Side-chain swaps in a minibinder against a Neisseria DUF4440 protein

The target, a DUF4440 domain-containing protein from Neisseria: MKSALYTLLLSAVFIPLNVHAAPADDEALKQLATVFHNARATGNAKSFADAAYISPEYCTSTQSLEECRTSMAEYLALGWENPNDRWKKNFTVQRIEYGNKKNQAVIHTTTTSVNGQPLIVRWKAIKIDGKWLSDNLGVEVDDAP

The starting minibinder, 67 residues long: MSEEELEEAIEEAKEYIVELIKNTPDEEEQKEQVLEFLKKLKDTGIFSAEEFEEFALTALESFKENR

Predicted starting complex, target first:
């Protein structure tokens, strides 16, 4: 019976340093939001695509995942090329909401359209191989009061 | 354009994307033709960035269904 081994492993796993990983996730997600907002403010589909994860089932069998990611982000970003639909560069991270799974998050931000409309933006993010990325280009935008 | 006319145009565009993908057997050609169609929609000036998000999602789901 291996009950004593579990006790020793729990003692050896007394590594409170896991608390420090949560601040690293917050910083990575704030940096990710900066990438998203810069991409949206400049209409740069490539910079957004470089920060995105696209599920393989949405890709053709002949494309690399990078080619697939870039192609799908271009569809989304075509509307961004219209100067009237861009956002100002300045934005604020209001909070980060982690999902039921530790690899999922929503980044809540606020910004302003180039026309002066305040916006509330929610970016869906996923952690893949230790890196936070856009979760299949998920974003929700609402007018703010 | 009225809100009803815009909603009809959005739904017609989504249906066209679905049919375009169904009727294009080559996967790389599907993506190229969808991109070309979306560029034509952009040139109309009718659709906002939010509607292009809907078009992109429609294309993603259609690629998955036709895989």
């Amino acid at each position: 019976m291996k009950s004593a081994l579990y006790t020793l492993l729990l003692s050896a796993v007394f590594i409170p340093l896991n608390v420090h990983a949560a601040p690293a996730d917050d910083e990575a997600l704030k940096q990710l939001a900066t990438v998203f907002h810069n991409a949206r403010a400049t209409g740069n589909a490539k910079s957004f695509a470089d920060a995105a994860y696209i599920s393989p089932e949405y890709c053709t069998s002949t494309q690399s995942l990078e080619e697939c990611r870039t192609s799908m982000a271009e569809y989304l970003a075509l509307g961004w090329e219209n100067p009237n639909d861009r956002w100002k560069k300045n934005f604020t991270v209001q909070r980060i909401e982690y999902g039921n799974k530790k690899n999922q998050a929503v980044i809540h931000t606020t910004t302003t359209s180039v026309n002066g409309q305040p916006l509330i933006v929610r970016w869906k993010a996923i952690k893949i191989d230790g890196k936070w990325l856009s979760d299949n280009l998920g974003v929700e935008v609402d007018d703010a009061p | 354009m009225s809100e009803e006319e815009l909603e009809e145009a959005i739904e017609e565009a989504k249906e066209y994307i679905v049919e375009l993908i169904k009727n294009t057997p080559d996967e790389e050609e599907q993506k190229e033709q969808v991109l070309e169609f979306l560029k034509k929609l952009k040139d109309t000036g009718i659709f906002s960035a939010e509607e292009f998000e809907e078009f992109a999602l429609t294309a993603l789901e259609s690629f998955k269904e036709n895989r």

The binder lays its second and third helices across a target helix bearing M72, Y75, L76 and L78. Target residues E57 to Q63 flank the site on one side, and W80, E81 and D85 on the other. Every structure and every effect described here is computed, not measured. All swaps are in the binder, and each variant is built on the running best, initially the starting design.

1. The first variant combines E28→T, E50→F, A56→M and R67→H. In helix 2, E28 hydrogen-bonds to target T62; in helix 3, E50 grazes target V141 and A56 rests on Y75. The terminal R67 bonds to the target backbone at P56, E57 and C59. Once these swaps are in, the binder is predicted to bind far more loosely. No reliable pose emerges, so lost hydrogen bonds and crowding at position 56 are only possibilities.

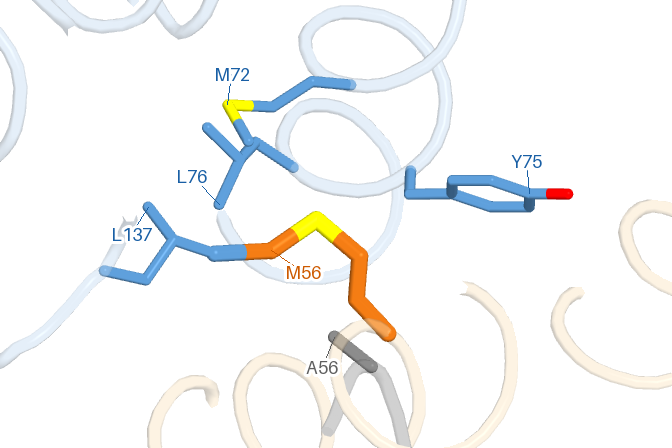
A56→M near target M72, Y75 and L76, with the old side chain gray, the new one orange and target residues blue. Throughout, dashed lines are the polar contacts of just the one model drawn; some don't hold up in repeat predictions, and the text doesn't count them.

2. K31→A shortens a helix 2 lysine that lies against target T60 and Q63. Honestly, the prediction looks like a large step backward. The binder's placement becomes uncertain; alanine probably leaves too little side chain to reach the target.

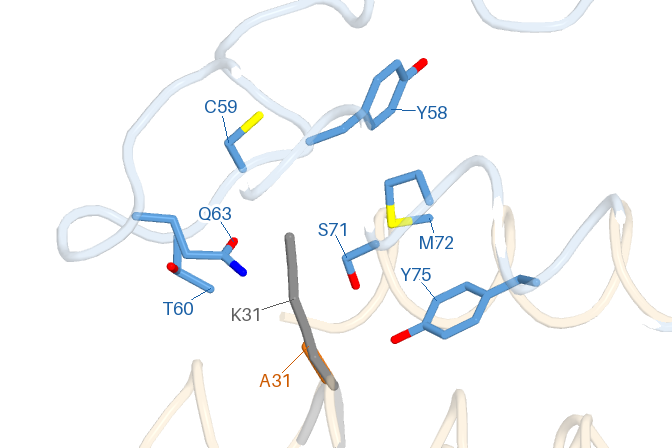
K31→A laid onto the earlier design's pose, near target T60, Q63 and Y75.

3. E28→R, K31→I, L35→M and F52→Y come together. E28 and K31 meet the target's T60–Q63 loop, L35 touches its Y75, and F52, from helix 3, covers its L78 and G79. As for binding, it is predicted to be looser. With no dependable pose, the cost cannot be assigned to any one swap.

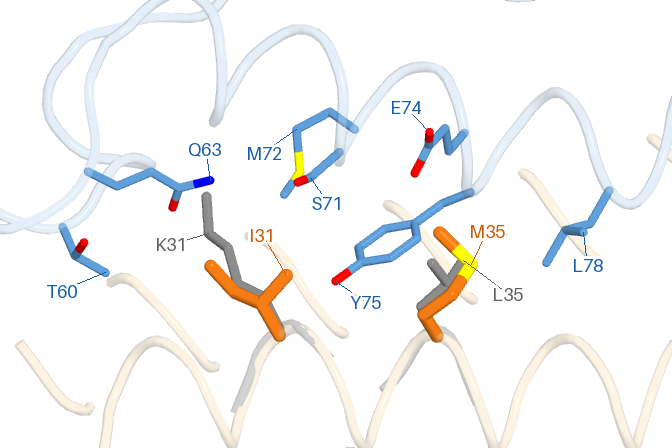
K31→I and L35→M with target T60, Q63 and Y75.

4. K39→F replaces a helix 2 lysine that leans on target L78. Relative to the running best, it is predicted to be highly detrimental. The complex is too uncertain to read, but a rigid ring may fit poorly where a flexible chain could touch leucine and keep its charge in water.

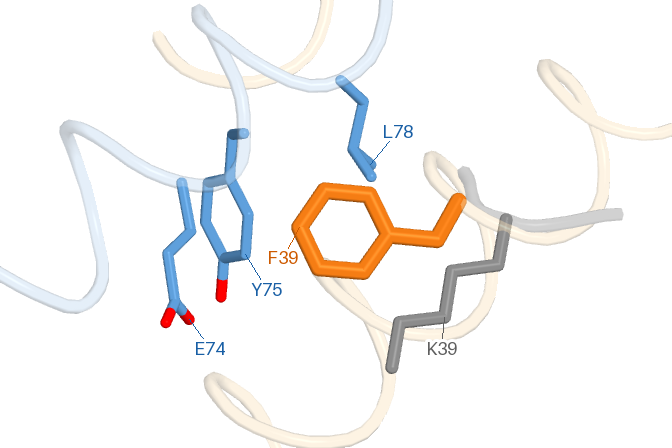
K39→F laid onto the earlier design's pose, beside target E74, Y75 and L78.

5. L38→V trims a helix 2 leucine in contact with target Y75. With this swap, the binder is expected to bind less tightly. There is no trustworthy pose, though valine's shorter reach and lower helix propensity are both plausible causes.

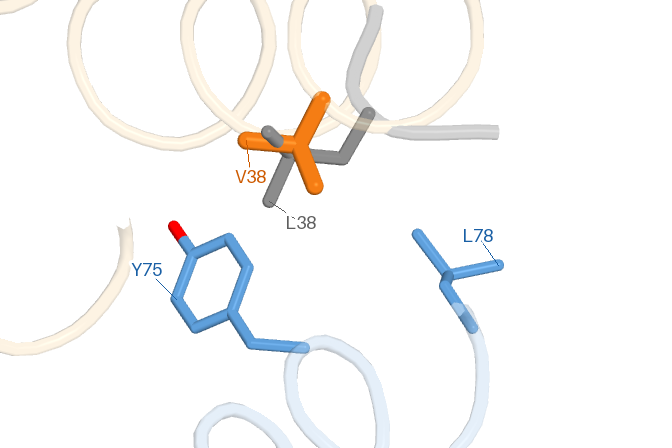
L38→V beside target Y75 and L78.

6. L60→F enlarges a helix 3 residue seated on target Y58 and M72. Its computed effect on binding is a large improvement. The ring keeps both partners and adds target Y75 and L137, while binder E53 gains contact with target W80. Phenylalanine seems to fill a hydrophobic hollow that leucine only partly occupies. This becomes the running best.

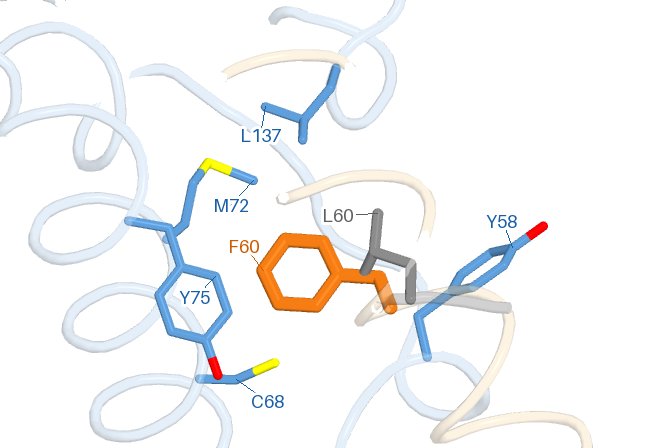
L60→F among target Y58, M72, Y75 and L137.

7. This variant carries L35→Q, E53→D, L57→G and F60→N. L35 touches target Y75; in helix 3, E53 pairs with target R40 and meets L76 and W80, L57 brushes target L137, and F60 occupies its hollow. Once these swaps are made, modelled binding is far looser, with no settled pose. Removing three hydrophobic side chains and putting glycine in a helix could cost both packing and stability.

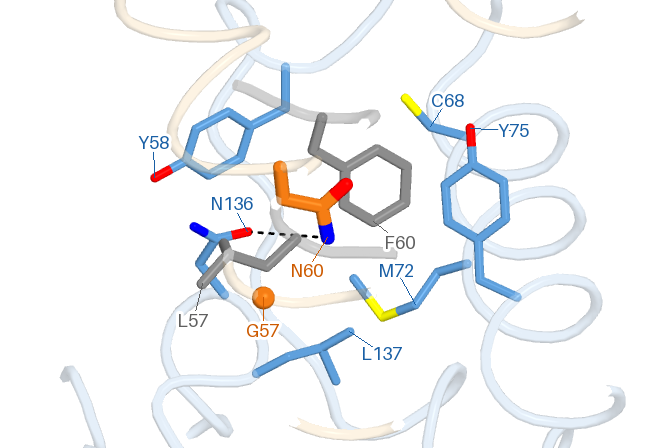
F60→N and L57→G with target Y58, M72, N136 and L137.

8. Here the swaps are E27→G, K31→R, K39→R and F60→Y. E27, in helix 2, hydrogen-bonds to target S61 and T62; the lysines touch target T60, Q63 and L78; and F60 sits in the hollow. Frankly, this looks like a major predicted setback. The pose is unresolved, but losing E27's bonds or burying a tyrosine hydroxyl might be responsible.

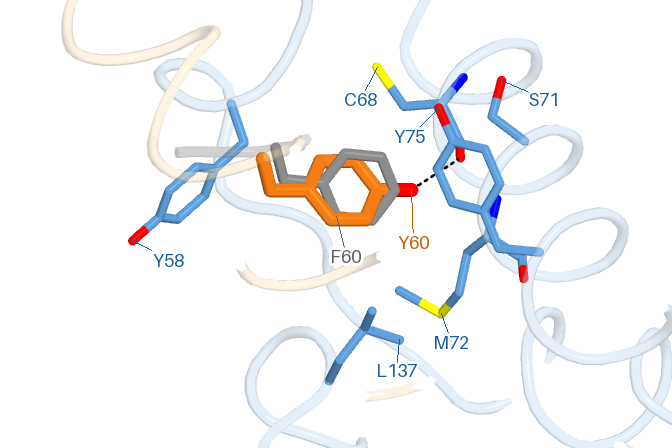
F60→Y among target Y58, M72, Y75 and L137.

9. K31→F and K64→A replace two lysines, the first against target T60 and Q63, the second, in helix 3, against target E57 and Y58. On this binder, the pair is predicted to tighten binding. F31 meets target S71, E74 and Y75, with a backbone hydrogen bond to Y75. A64 keeps the lysine's partners, although binder E61 loses its hydrogen bond to target Y58. The ring's packing is an attractive explanation, but neither swap is tested alone. Both are carried forward.

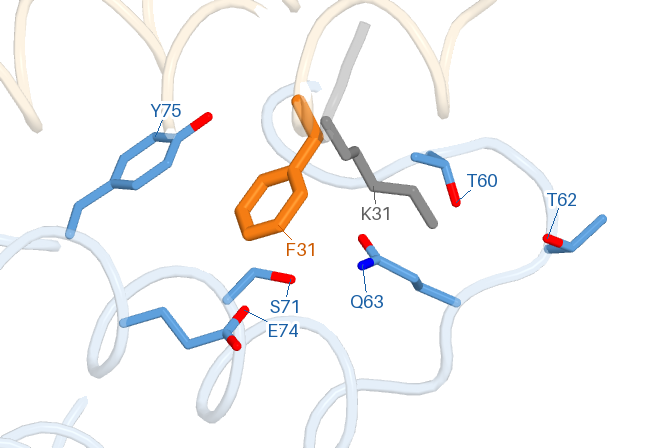
K31→F with target T60, S71, E74 and Y75.

10. L38→V returns alongside K42→I, also in helix 2. L38 now touches target Y75 and L78, and K42 rests on that same L78. Against the running best, the pair is expected to be strongly detrimental. No convincing pose results; two β-branched residues a turn apart may weaken the helix or cover target L78 poorly.

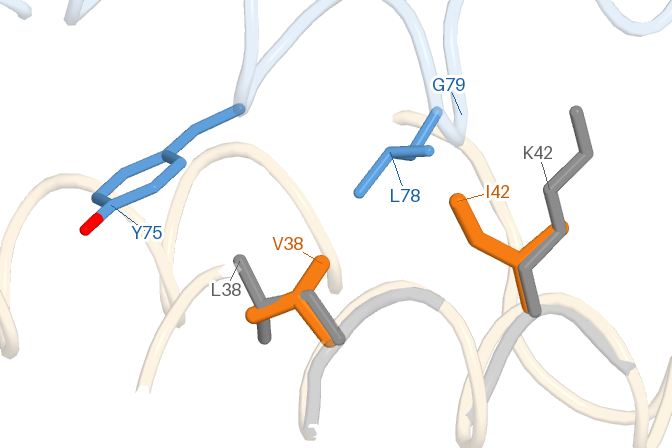
L38→V and K42→I laid onto the earlier design's pose, near target Y75, L78 and G79.

11. L35→I and E61→R alter a helix 2 contact with target Y75 and a helix 3 contact with target Y58. With both, the binder is expected to bind much less tightly. I35 touches target E74 and Y75, and R61 stays on target Y58. However, binder F31 loses its E74 contact and backbone bond to Y75, and binder A59 also parts from Y75. The cost may lie in this disturbed packing around the target tyrosine.

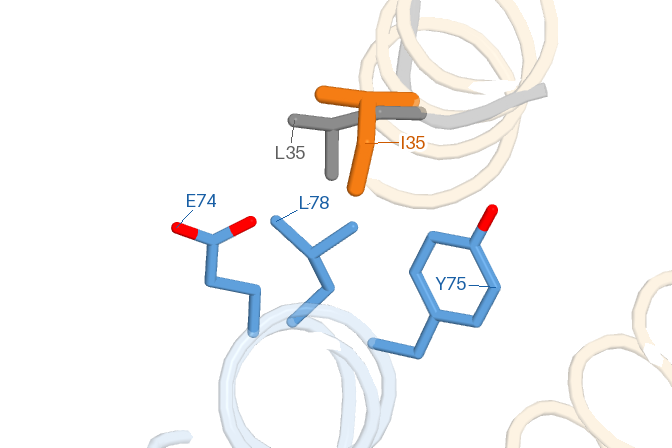
L35→I beside target E74, Y75 and L78.

12. L38→V is now made alone, shortening the leucine that spans target Y75 and L78. What it does to predicted binding is reduce it sharply. Valine keeps both partners, but F31 loses its backbone bond to target Y75, E50 its salt bridge to target R40, and F52 its contact with target L78. Since valine also fares poorly in the starting design, leucine probably helps seat both helices.

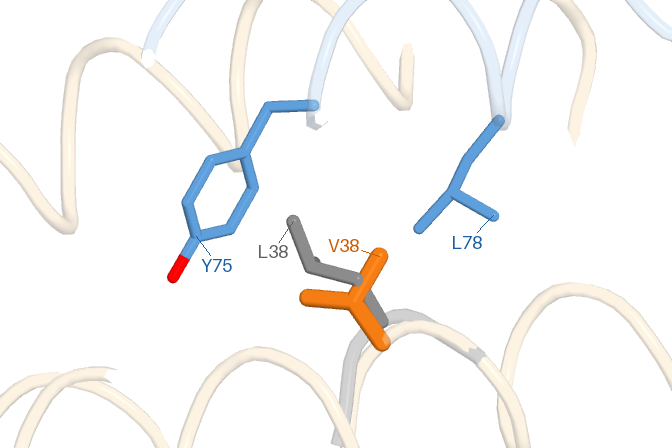
L38→V with target Y75 and L78.

13. A56→T adds a little bulk where helix 3 meets target Y75. Once it is in place, the binder is predicted to bind about as before. Threonine also reaches target L76 and L137, while E27 loses a hydrogen bond to target S61. Gains and losses may cancel, and the running best keeps alanine.

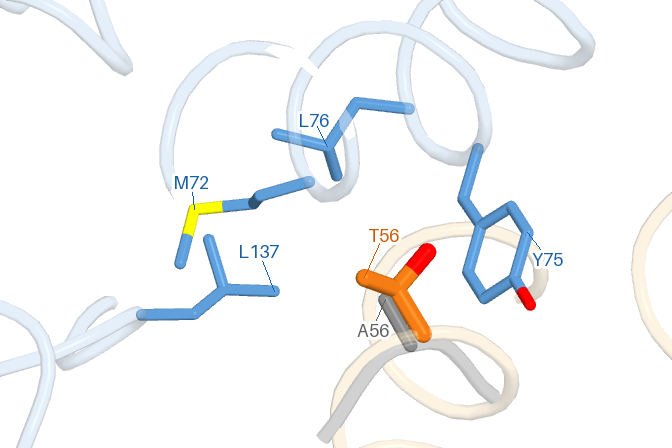
A56→T among target Y75, L76 and L137.

14. L35→I, L38→Y, F52→W and E53→D span both helices. The first three original residues together cover target Y75, L78 and G79, while E53 engages target R40, L76, W80 and L137. In the prediction, this looks like a big step backward. The binder cannot be placed with confidence; the larger rings may crowd the target helix, and aspartate may fall short of glutamate's partners.

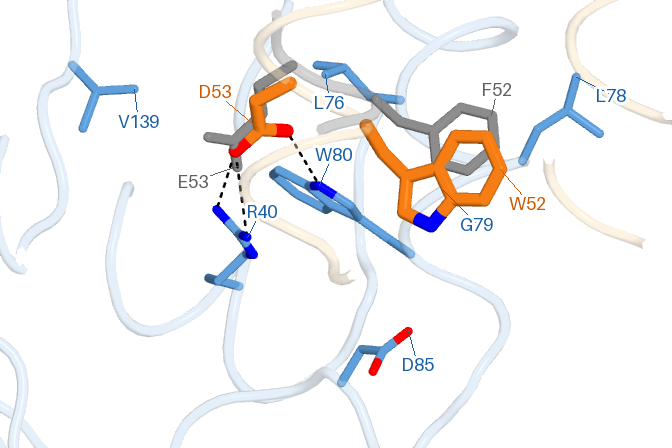
E53→D and F52→W with target R40, L76, L78 and W80.

15. F31→W enlarges the ring on target S71, E74 and Y75, and S48→D changes a loop serine that skims target D85. For this pair, computed binding is far looser. W31 keeps target S71 and Y75 but not E74, F60 loses contact with target S71, and D48 sits against the like-charged D85. Repulsion, excess bulk or both may outweigh new contacts from E28 to target T62 and R67 to target C59.

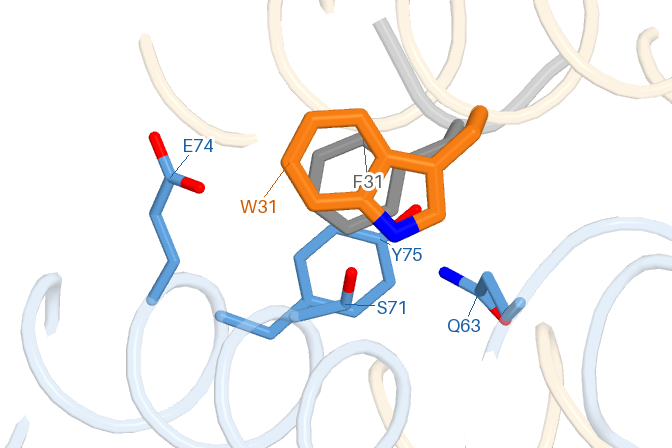
F31→W near target S71, E74 and Y75.

16. E53→I, A56→T, L57→R and E61→N all lie along helix 3. E53 pairs with target R40 and hydrogen-bonds to W80, A56 touches target Y75, L57 just reaches target L137, and E61 rests on target Y58. Relative to the running best, the set is predicted to be beneficial, and it is kept. I53 gives up those polar bonds and nestles against target L76, W80, L137 and V139, while T56 meets target Y75, L76 and L137. R57 hydrogen-bonds to the target backbone at N136 and L137, and N61 also bonds to N136. Elsewhere contacts shift, with F31 trading its packing on target E74 and Y75 for T60. Broader hydrophobic cover edged by hydrogen bonds may explain the gain, though no single swap can claim it, and A56→T alone is about neutral.

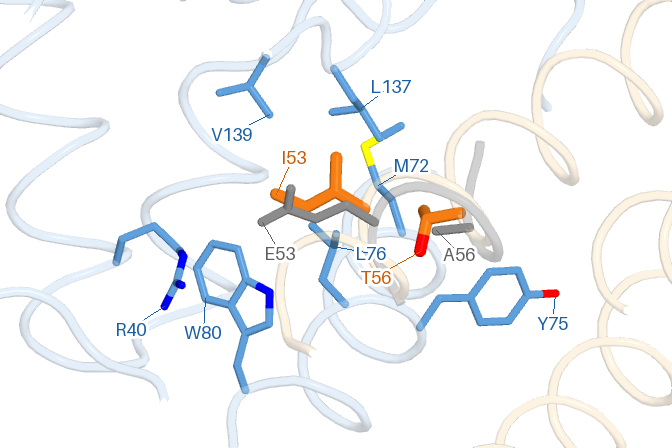
E53→I and A56→T with target L76, W80, L137 and V139.

Variant 16 is the best overall and is predicted to bind far more tightly than the start. It carries K31→F, E53→I, A56→T, L57→R, L60→F, E61→N and K64→A.

Its sequence: MSEEELEEAIEEAKEYIVELIKNTPDEEEQFEQVLEFLKKLKDTGIFSAEEFIEFTRTAFNSFAENR

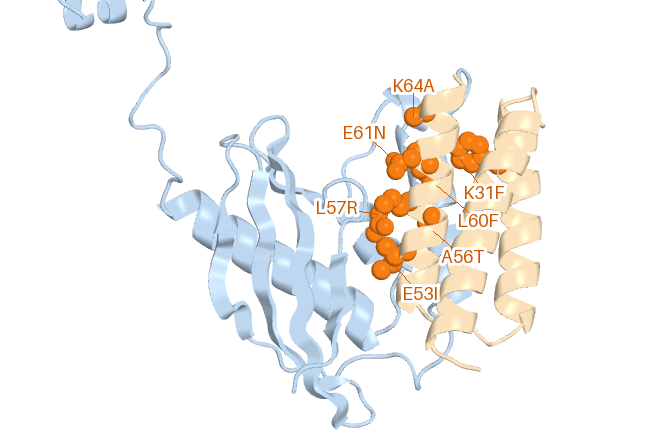
The whole final complex, with the target pale blue, the binder pale orange and side chains that differ from the start as orange spheres.

The predictions favor a closely fitted hydrophobic face around target Y75. The clearest preference is phenylalanine at binder position 60, against target Y58, M72 and Y75. In helix 2, they favor leucine over valine at 38, lysine over phenylalanine at 39, and a substantial side chain at 31, where the best design has phenylalanine. Binder L35 and F52 are worth keeping, though they are only changed in combinations. Along helix 3, I53, T56, R57 and N61 are favored as a set, packing toward target L76, W80 and L137 and hydrogen-bonding around N136. Beyond valine at 38 and phenylalanine at 39, the clearest thing to avoid is alanine at 31. The combined swaps also argue, less firmly, against polar groups at 60, bulkier rings at 31, 38 and 52, and an acid at 48 beside target D85.